The target was an ABM domain-containing protein from Bacillales: MKNEQYVMELVLFKLKEGTDKDSFHKAAAELSDALQTQLPGFKERQLLHTSDETQWTDIVYWSDMQMAVAAMEKLKSVPAFQTFASMIDSKDIHLLHLIPVNLET

The starting binder was a nanobody (VHH): QVQLQESGGGLVQPGGSLRLSCIASGRTSIVDIYGWFRQVPGKERTFVSGIDRETGSTYYVNSVKGRFTISRDRAKNTVYLQMNSLKPEDTAVYYCAALTALAPSDYWGQGTQVTVSS

Backbone model:
Amino acid sequence: MKNEQYVMELVLFKLKEGTDKDSFHKAAAELSDALQTQLPGFKERQLLHTSDETQWTDIVYWSDMQMAVAAMEKLKSVPAFQTFASMIDSKDIHLLHLIPVNLET
Amino acid sequence: QVQLQESGGGLVQPGGSLRLSCIASGRTSIVDIYGWFRQVPGKERTFVSGIDRETGSTYYVNSVKGRFTISRDRAKNTVYLQMNSLKPEDTAVYYCAALTALAPSDYWGQGTQVTVSS
Repeated sequence: MKNEQYVMELVLFKLKEGTDKDSFHKAAAELSDALQTQLPGFKERQLLHTSDETQWTDIVYWSDMQMAVAAMEKLKSVPAFQTFASMIDSKDIHLLHLIPVNLET
Repeated sequence: QVQLQESGGGLVQPGGSLRLSCIASGRTSIVDIYGWFRQVPGKERTFVSGIDRETGSTYYVNSVKGRFTISRDRAKNTVYLQMNSLKPEDTAVYYCAALTALAPSDYWGQGTQVTVSS
């Protein structure tokens, strides 16, 4: 691994009970497009779930911490984010902003 | 669901200092990051500084690093922005913000004017 500066934003959440998965996947895809085209510092996203689909993780890579934190505010005015977030159970949301460890000495 | 009350703005000469305060109340457990934003008339509100509610990690825009310090008194549920070495370009309305990862809204204070002028 090269010395690459980035911030990994990790959000753990559950969907609201009865959420239509096709609708959620569509909202998630529209949010990815908005991140790519509208959010400065966006690098990459992975949306994942446990095998039973009961726990979800959204991983977003940002160029730096300033961009990651500023994006939280900017996203509130993005319609795709509003739709995506409306499907998420507000209980037990966990956010981490993580810095890579350089394991080569 | 989160209420923010700001204070500490004012008029100061270049090179001067101000300390902004923001008292948070209500359902504060939903807040991920407390932050300060600023807005110049006719422009978008922009990020200045933030502090992670759980870890205390701090964040700054490059133009204020080394001059501004964000801190938090957990007992008073109050967030501070110490602004040193103020420049005319720091003139703006400063807003306290409670940022959320996946809630539909962030929460905002009323704004406090900071004016840096000789």

The site combined target helices carrying M65, Q66, V69, M72, E73, K76 and F81 with strand residues V11, F13 and L95 and loop residues I88 and I93. The nanobody, numbered sequentially rather than by an antibody scheme, met it with all three CDRs and part of its framework. All structures and binding effects here were computed, not observed. Each mutant was built from, and compared with, the best design so far, called the template.

Swapping in L99R and D106Y, both in CDR3, left a far weaker predicted binder. Binder L99 had rested on target M72, and D106 had formed a salt bridge with target K76. The mutant had no reliable pose, perhaps because it put a charge against methionine while removing the lysine's partner.

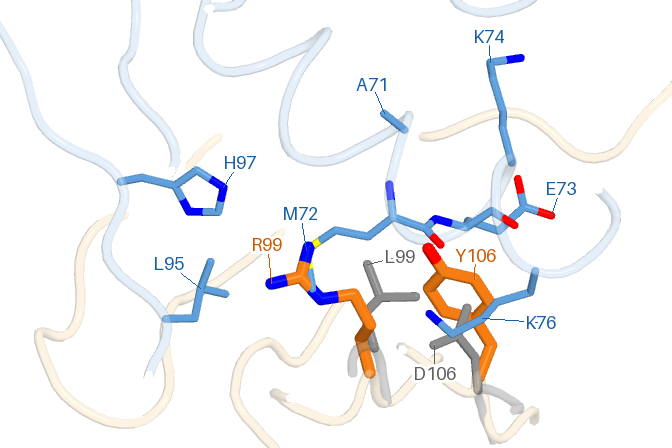
L99R and D106Y overlaid on the earlier pose near target M72, E73 and K76, with old side chains gray, new ones orange and target residues blue. Here and below, any dashes link polar atoms that lie close in one sampled model; the text goes by what most predictions agree on, which may be fewer bonds.

Following L99I and D106Y, the modelled complex was much less stable. Isoleucine kept position 99 hydrophobic, yet no dependable pose emerged. Suspicion fell on the shared tyrosine, although the β-branched isoleucine might also have fitted poorly against target M72.

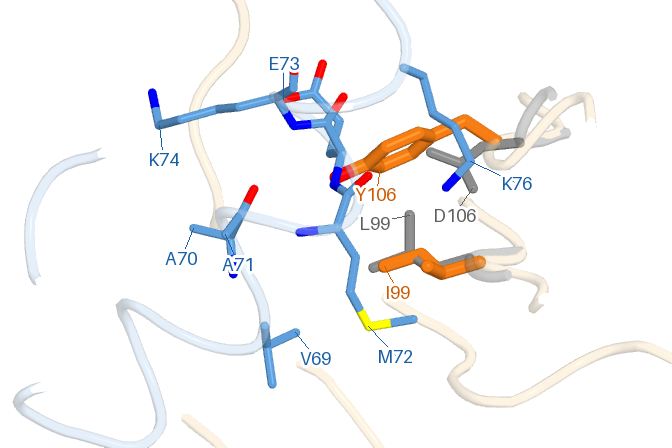
L99I and D106Y overlaid on the earlier pose near target M72, E73 and K76.

When D32N and D106N were tried, the prediction came out ahead of the template. In CDR1, residue 32 still lay against target L95. Binder N106 gave up the salt bridge but stayed against target K76 and hydrogen-bonded to E73 and the M72 backbone. An amide can donate hydrogen bonds where a carboxylate cannot, which plausibly suited the acidic E73, though neither edit was tested alone. This mutant became the template.

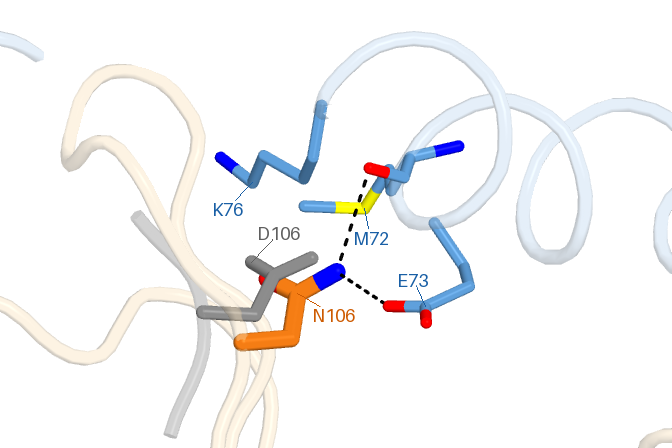
D106N with target M72, E73 and K76.

As a variant of the template, L99E with A101S was a far weaker predicted binder. Binder L99 had covered target M72, while A101, also in CDR3, had only grazed M72, K76, F81 and I93. No pose could be trusted, and the cost of burying polar groups on this largely hydrophobic surface was a possible cause.

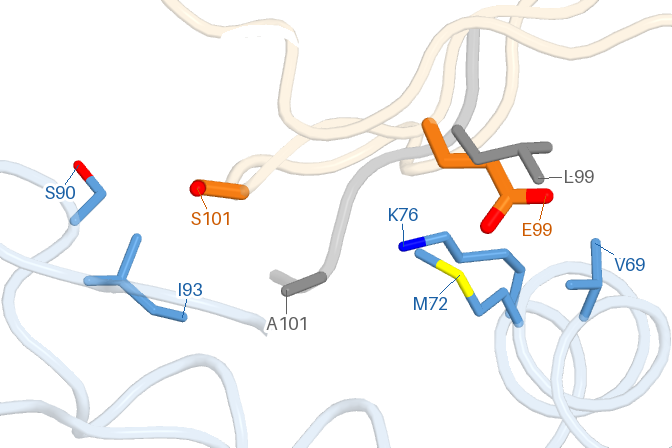
L99E and A101S overlaid on the earlier pose near target M72, K76 and I93.

With Y59Q in CDR2 and A103E in CDR3, predicted affinity stayed about the same. Glutamine kept the tyrosine's contact with target M65 but lost H97. Binder E103 retained the hydrogen bond to target K76, which used its backbone and so needed no particular side chain. Neither edit was kept.

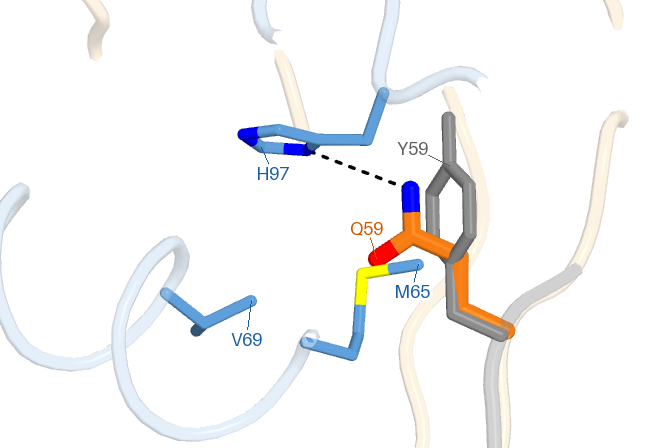
Y59Q with target M65, V69 and H97.

The effect of N32D with L102Y on computed binding was roughly neutral. Binder residue 32 remained on target L95. In CDR3, L102 had touched target A85, I88, S90 and I93, whereas tyrosine reached V11, F13, F81, F84 and I88 and hydrogen-bonded to D58. Restoring the aspartate may have cancelled a gain from the ring. The template was unchanged.

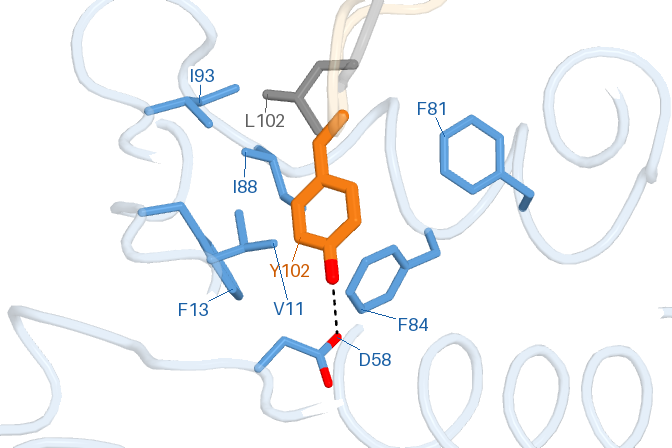
L102Y with target V11, F13, D58, F81, F84 and I88.

Introducing Y59P and N106S gave a much poorer predicted binder, with no credible pose. Proline removed the ring that had lain on target M65 and H97 and could have distorted the binder's backbone. Serine was probably too short to reproduce the asparagine's bonds to target M72 and E73.

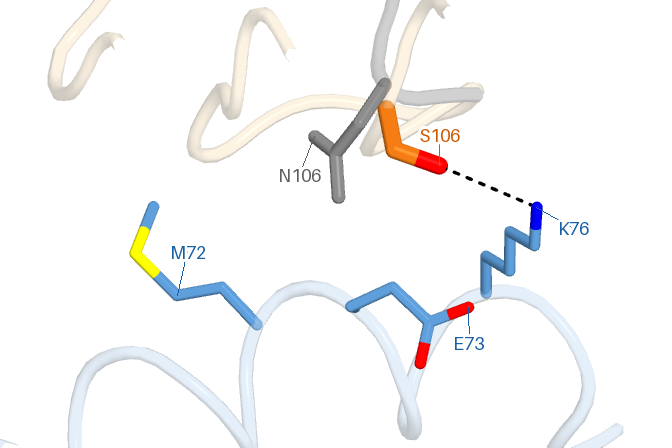
N106S with target M72, E73 and K76.

After the CDR3 edits P104D and S105Q, the complex was predicted to be less stable. Both original residues had merely brushed target K76. Binder D104 gained a backbone hydrogen bond to that lysine, but A103 lost its own, and Q105 made no steady contact. Removing proline may have loosened the loop.

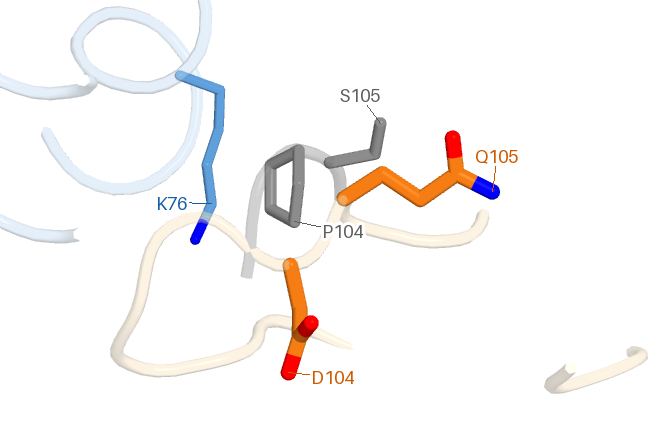
P104D and S105Q with target K76.

The mutant carrying I33N and A101D fell far behind the template in the predictions. Binder I33, in CDR1, had been only lightly in touch with target M72, L95 and H97, and A101 was similarly marginal. The lack of a reliable pose suggested that even these light contacts might tolerate polarity or charge poorly.

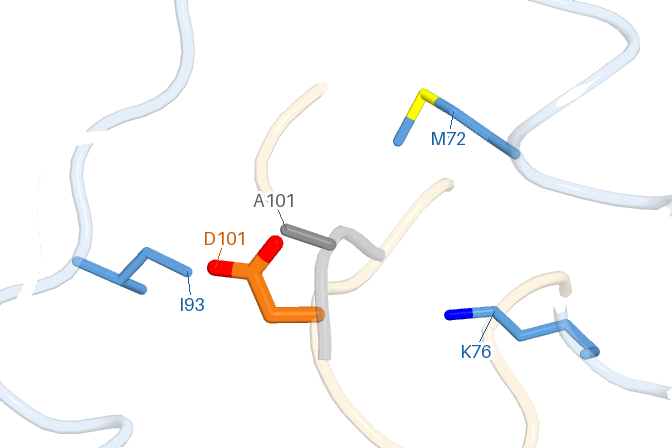
A101D overlaid on the earlier pose near target M72, K76 and I93.

Relative to the template, D52G with L102N was expected to bind far more weakly, and its pose was uncertain. Binder D52, in CDR2, had scarcely reached target L95, whereas L102 had sat against A85, I88, S90 and I93. An amide probably suited that mostly nonpolar patch badly, and glycine may have made CDR2 more flexible.

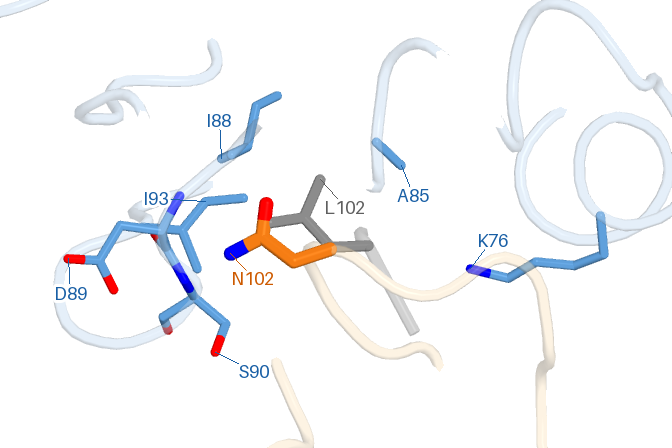
L102N overlaid on the earlier pose near target A85, I88, S90 and I93.

With L102Y and S105R, predicted affinity increased. Binder Y102 kept the leucine's contacts with target A85, I88 and I93 and added V11, F13, F81 and F84, while R105, like the serine, only skimmed K76. The ring's fuller fit in this aromatic pocket was the likelier explanation, although arginine could have contributed. Both edits entered the template.

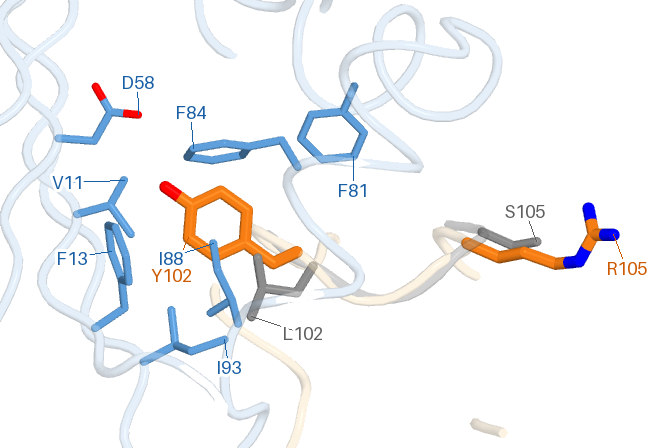
L102Y and S105R with target V11, F13, F81, F84, I88 and I93.

The pairing of L99W and Y102L was strongly unfavorable for modelled binding and yielded no dependable pose. Leucine had already been accommodated at binder position 102, so the bulky tryptophan, replacing the leucine on target M72, seemed the greater problem.

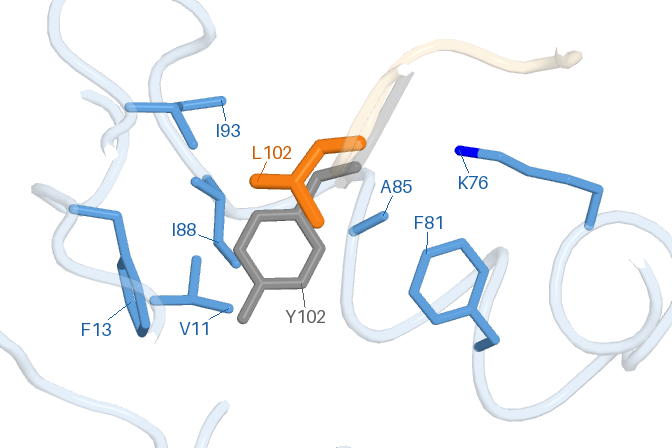
Y102L with target V11, F13, F81, I88 and I93.

Substituting I33F and N106H left a far weaker predicted binder. Binder F33 lost the isoleucine's packing on target L95 and only grazed H97. Binder H106 kept the hydrogen bond to the target M72 backbone and lay against M72, E73 and K76, but no longer hydrogen-bonded to E73. Either loss could have mattered.

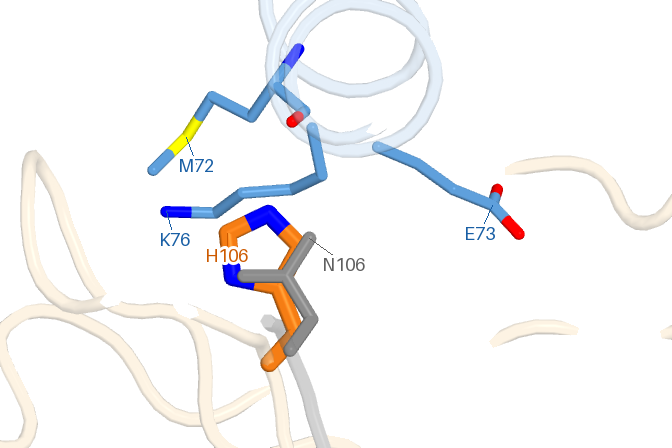
N106H with target M72, E73 and K76.

Following R27Y and Y102R, the computed complex was far less stable, and no pose was convincing. Binder R27, in CDR1, had had only a glancing contact with target S90. The more probable cause was exchanging the ring in the target's hydrophobic pocket for a charged side chain.

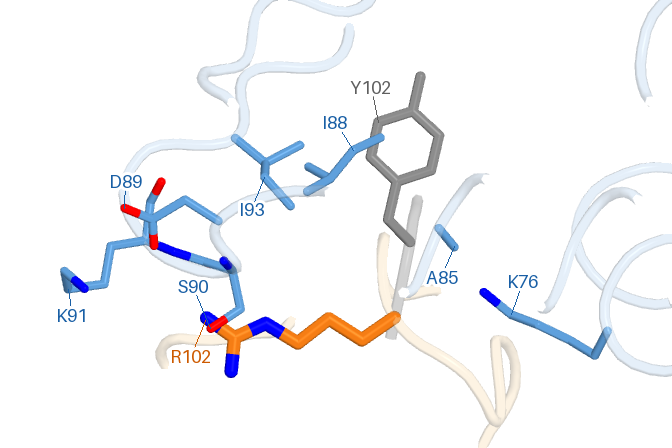
Y102R overlaid on the earlier pose near target A85, I88, S90 and I93.

When the CDR2 edits D52E and T55N were modelled, they came out ahead of the template. Binder D52 had hardly touched target L95 and L96, but the longer glutamate hydrogen-bonded to the H97 backbone. Residue 55 stayed peripheral, near target L96. Binder E54 also gained packing on target H94, and Y59 a hydrogen bond to H97, suggesting that CDR2 sat better along the strand. Both edits were carried forward.

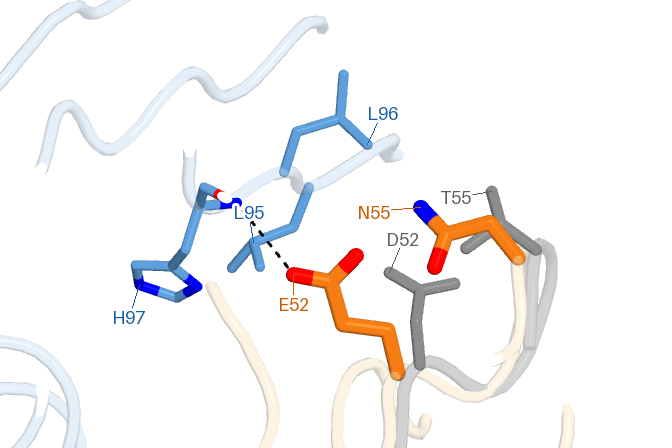
D52E and T55N with target L95, L96 and H97.

As a variant of this template, A101S with P104A was a weaker predicted binder. Binder S101 gained a backbone hydrogen bond to target K76, and residue 104 still barely reached that lysine. The contacts did not explain the decline, though a hydroxyl in nonpolar surroundings or the loss of proline's rigidity might have.

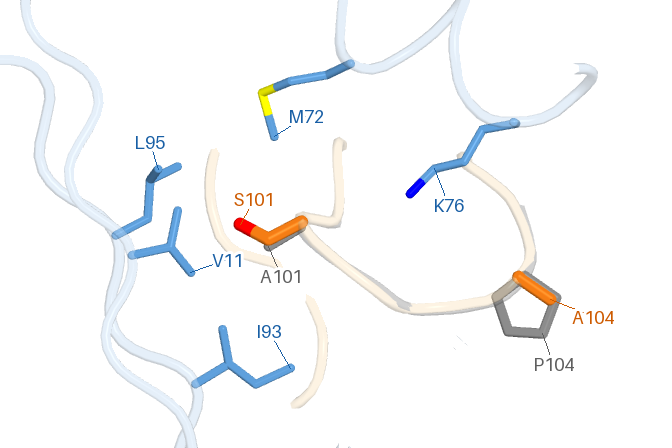
A101S and P104A with target V11, M72, K76, I93 and L95.

With the CDR3 edits T100L and N106R, expected affinity dropped sharply, and no reliable pose remained. Binder T100 had hydrogen-bonded to target K76 through both backbone and side chain, and leucine lacked the necessary hydroxyl. Arginine was probably too long for the asparagine's niche by target M72 and E73, and brought positive charge near K76.

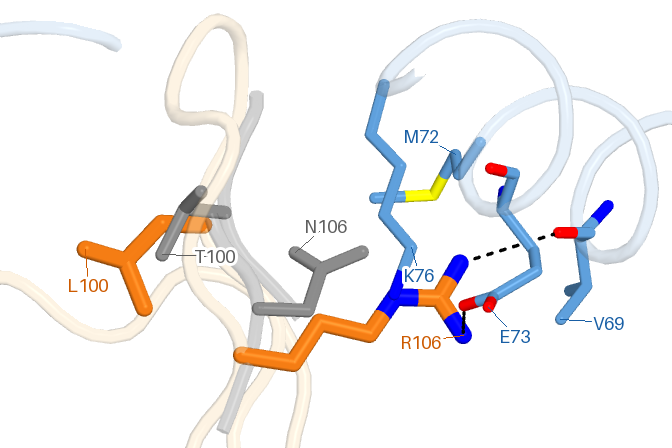
T100L and N106R overlaid on the earlier pose near target M72, E73 and K76.

The effect of N32M with Y102L on predicted binding was unfavorable. Methionine packed on target I93 and L95 but lost the asparagine's hydrogen bond to the I93 backbone. Leucine kept most of the tyrosine's pocket contacts but not target F84. The two losses could not be separated.

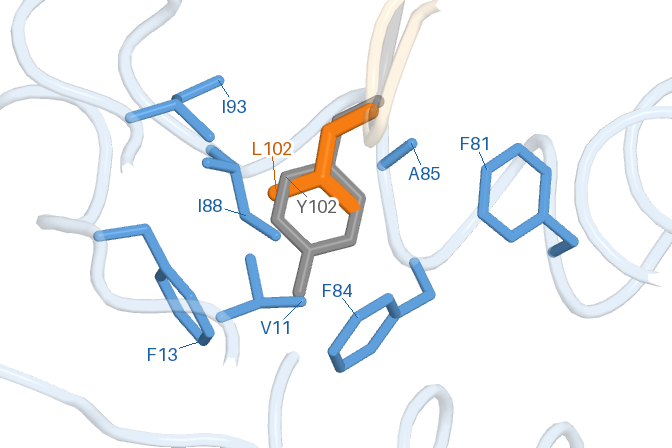
Y102L with target V11, F13, F81, F84, I88 and I93.

The best design carried D32N, D52E, T55N, L102Y, S105R and D106N, and was predicted to bind far better than the start, with a confidently modelled interface: QVQLQESGGGLVQPGGSLRLSCIASGRTSIVNIYGWFRQVPGKERTFVSGIERENGSTYYVNSVKGRFTISRDRAKNTVYLQMNSLKPEDTAVYYCAALTAYAPRNYWGQGTQVTVSS

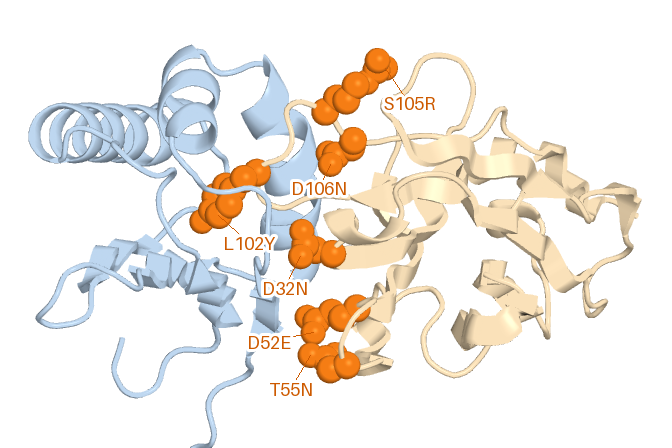
The final complex, with the target pale blue, the binder pale orange and side chains that differ from the start as orange spheres.

Because edits came in pairs, individual preferences remained inferences. In CDR3, the predictions favored a large hydrophobic residue at 102, preferably tyrosine, in the target pocket of V11, F13, F81, F84, A85, I88 and I93. They also favored leucine at 99 on target M72, threonine at 100 bonding to K76, and asparagine at 106 bonding to E73 and the M72 backbone. Along the target's strand from I93 to H97, they favored hydrogen-bonding side chains in binder N32, E52 and E54, with I33 packing on target M72 and L95. Binder Y59, F47 and W108 covered target M65, Q66, V69 and E73, although a mutant with glutamine at 59 was tolerated.

The changes to avoid, on these predictions, were charge or a small polar group at binder position 102, added polarity at 33 or 101, proline at 59, and loss of proline at 104. Every mutant that replaced L99 or N106 fared far worse, as did the one with phenylalanine at 33, so the models favored a close fit over added bulk at those positions.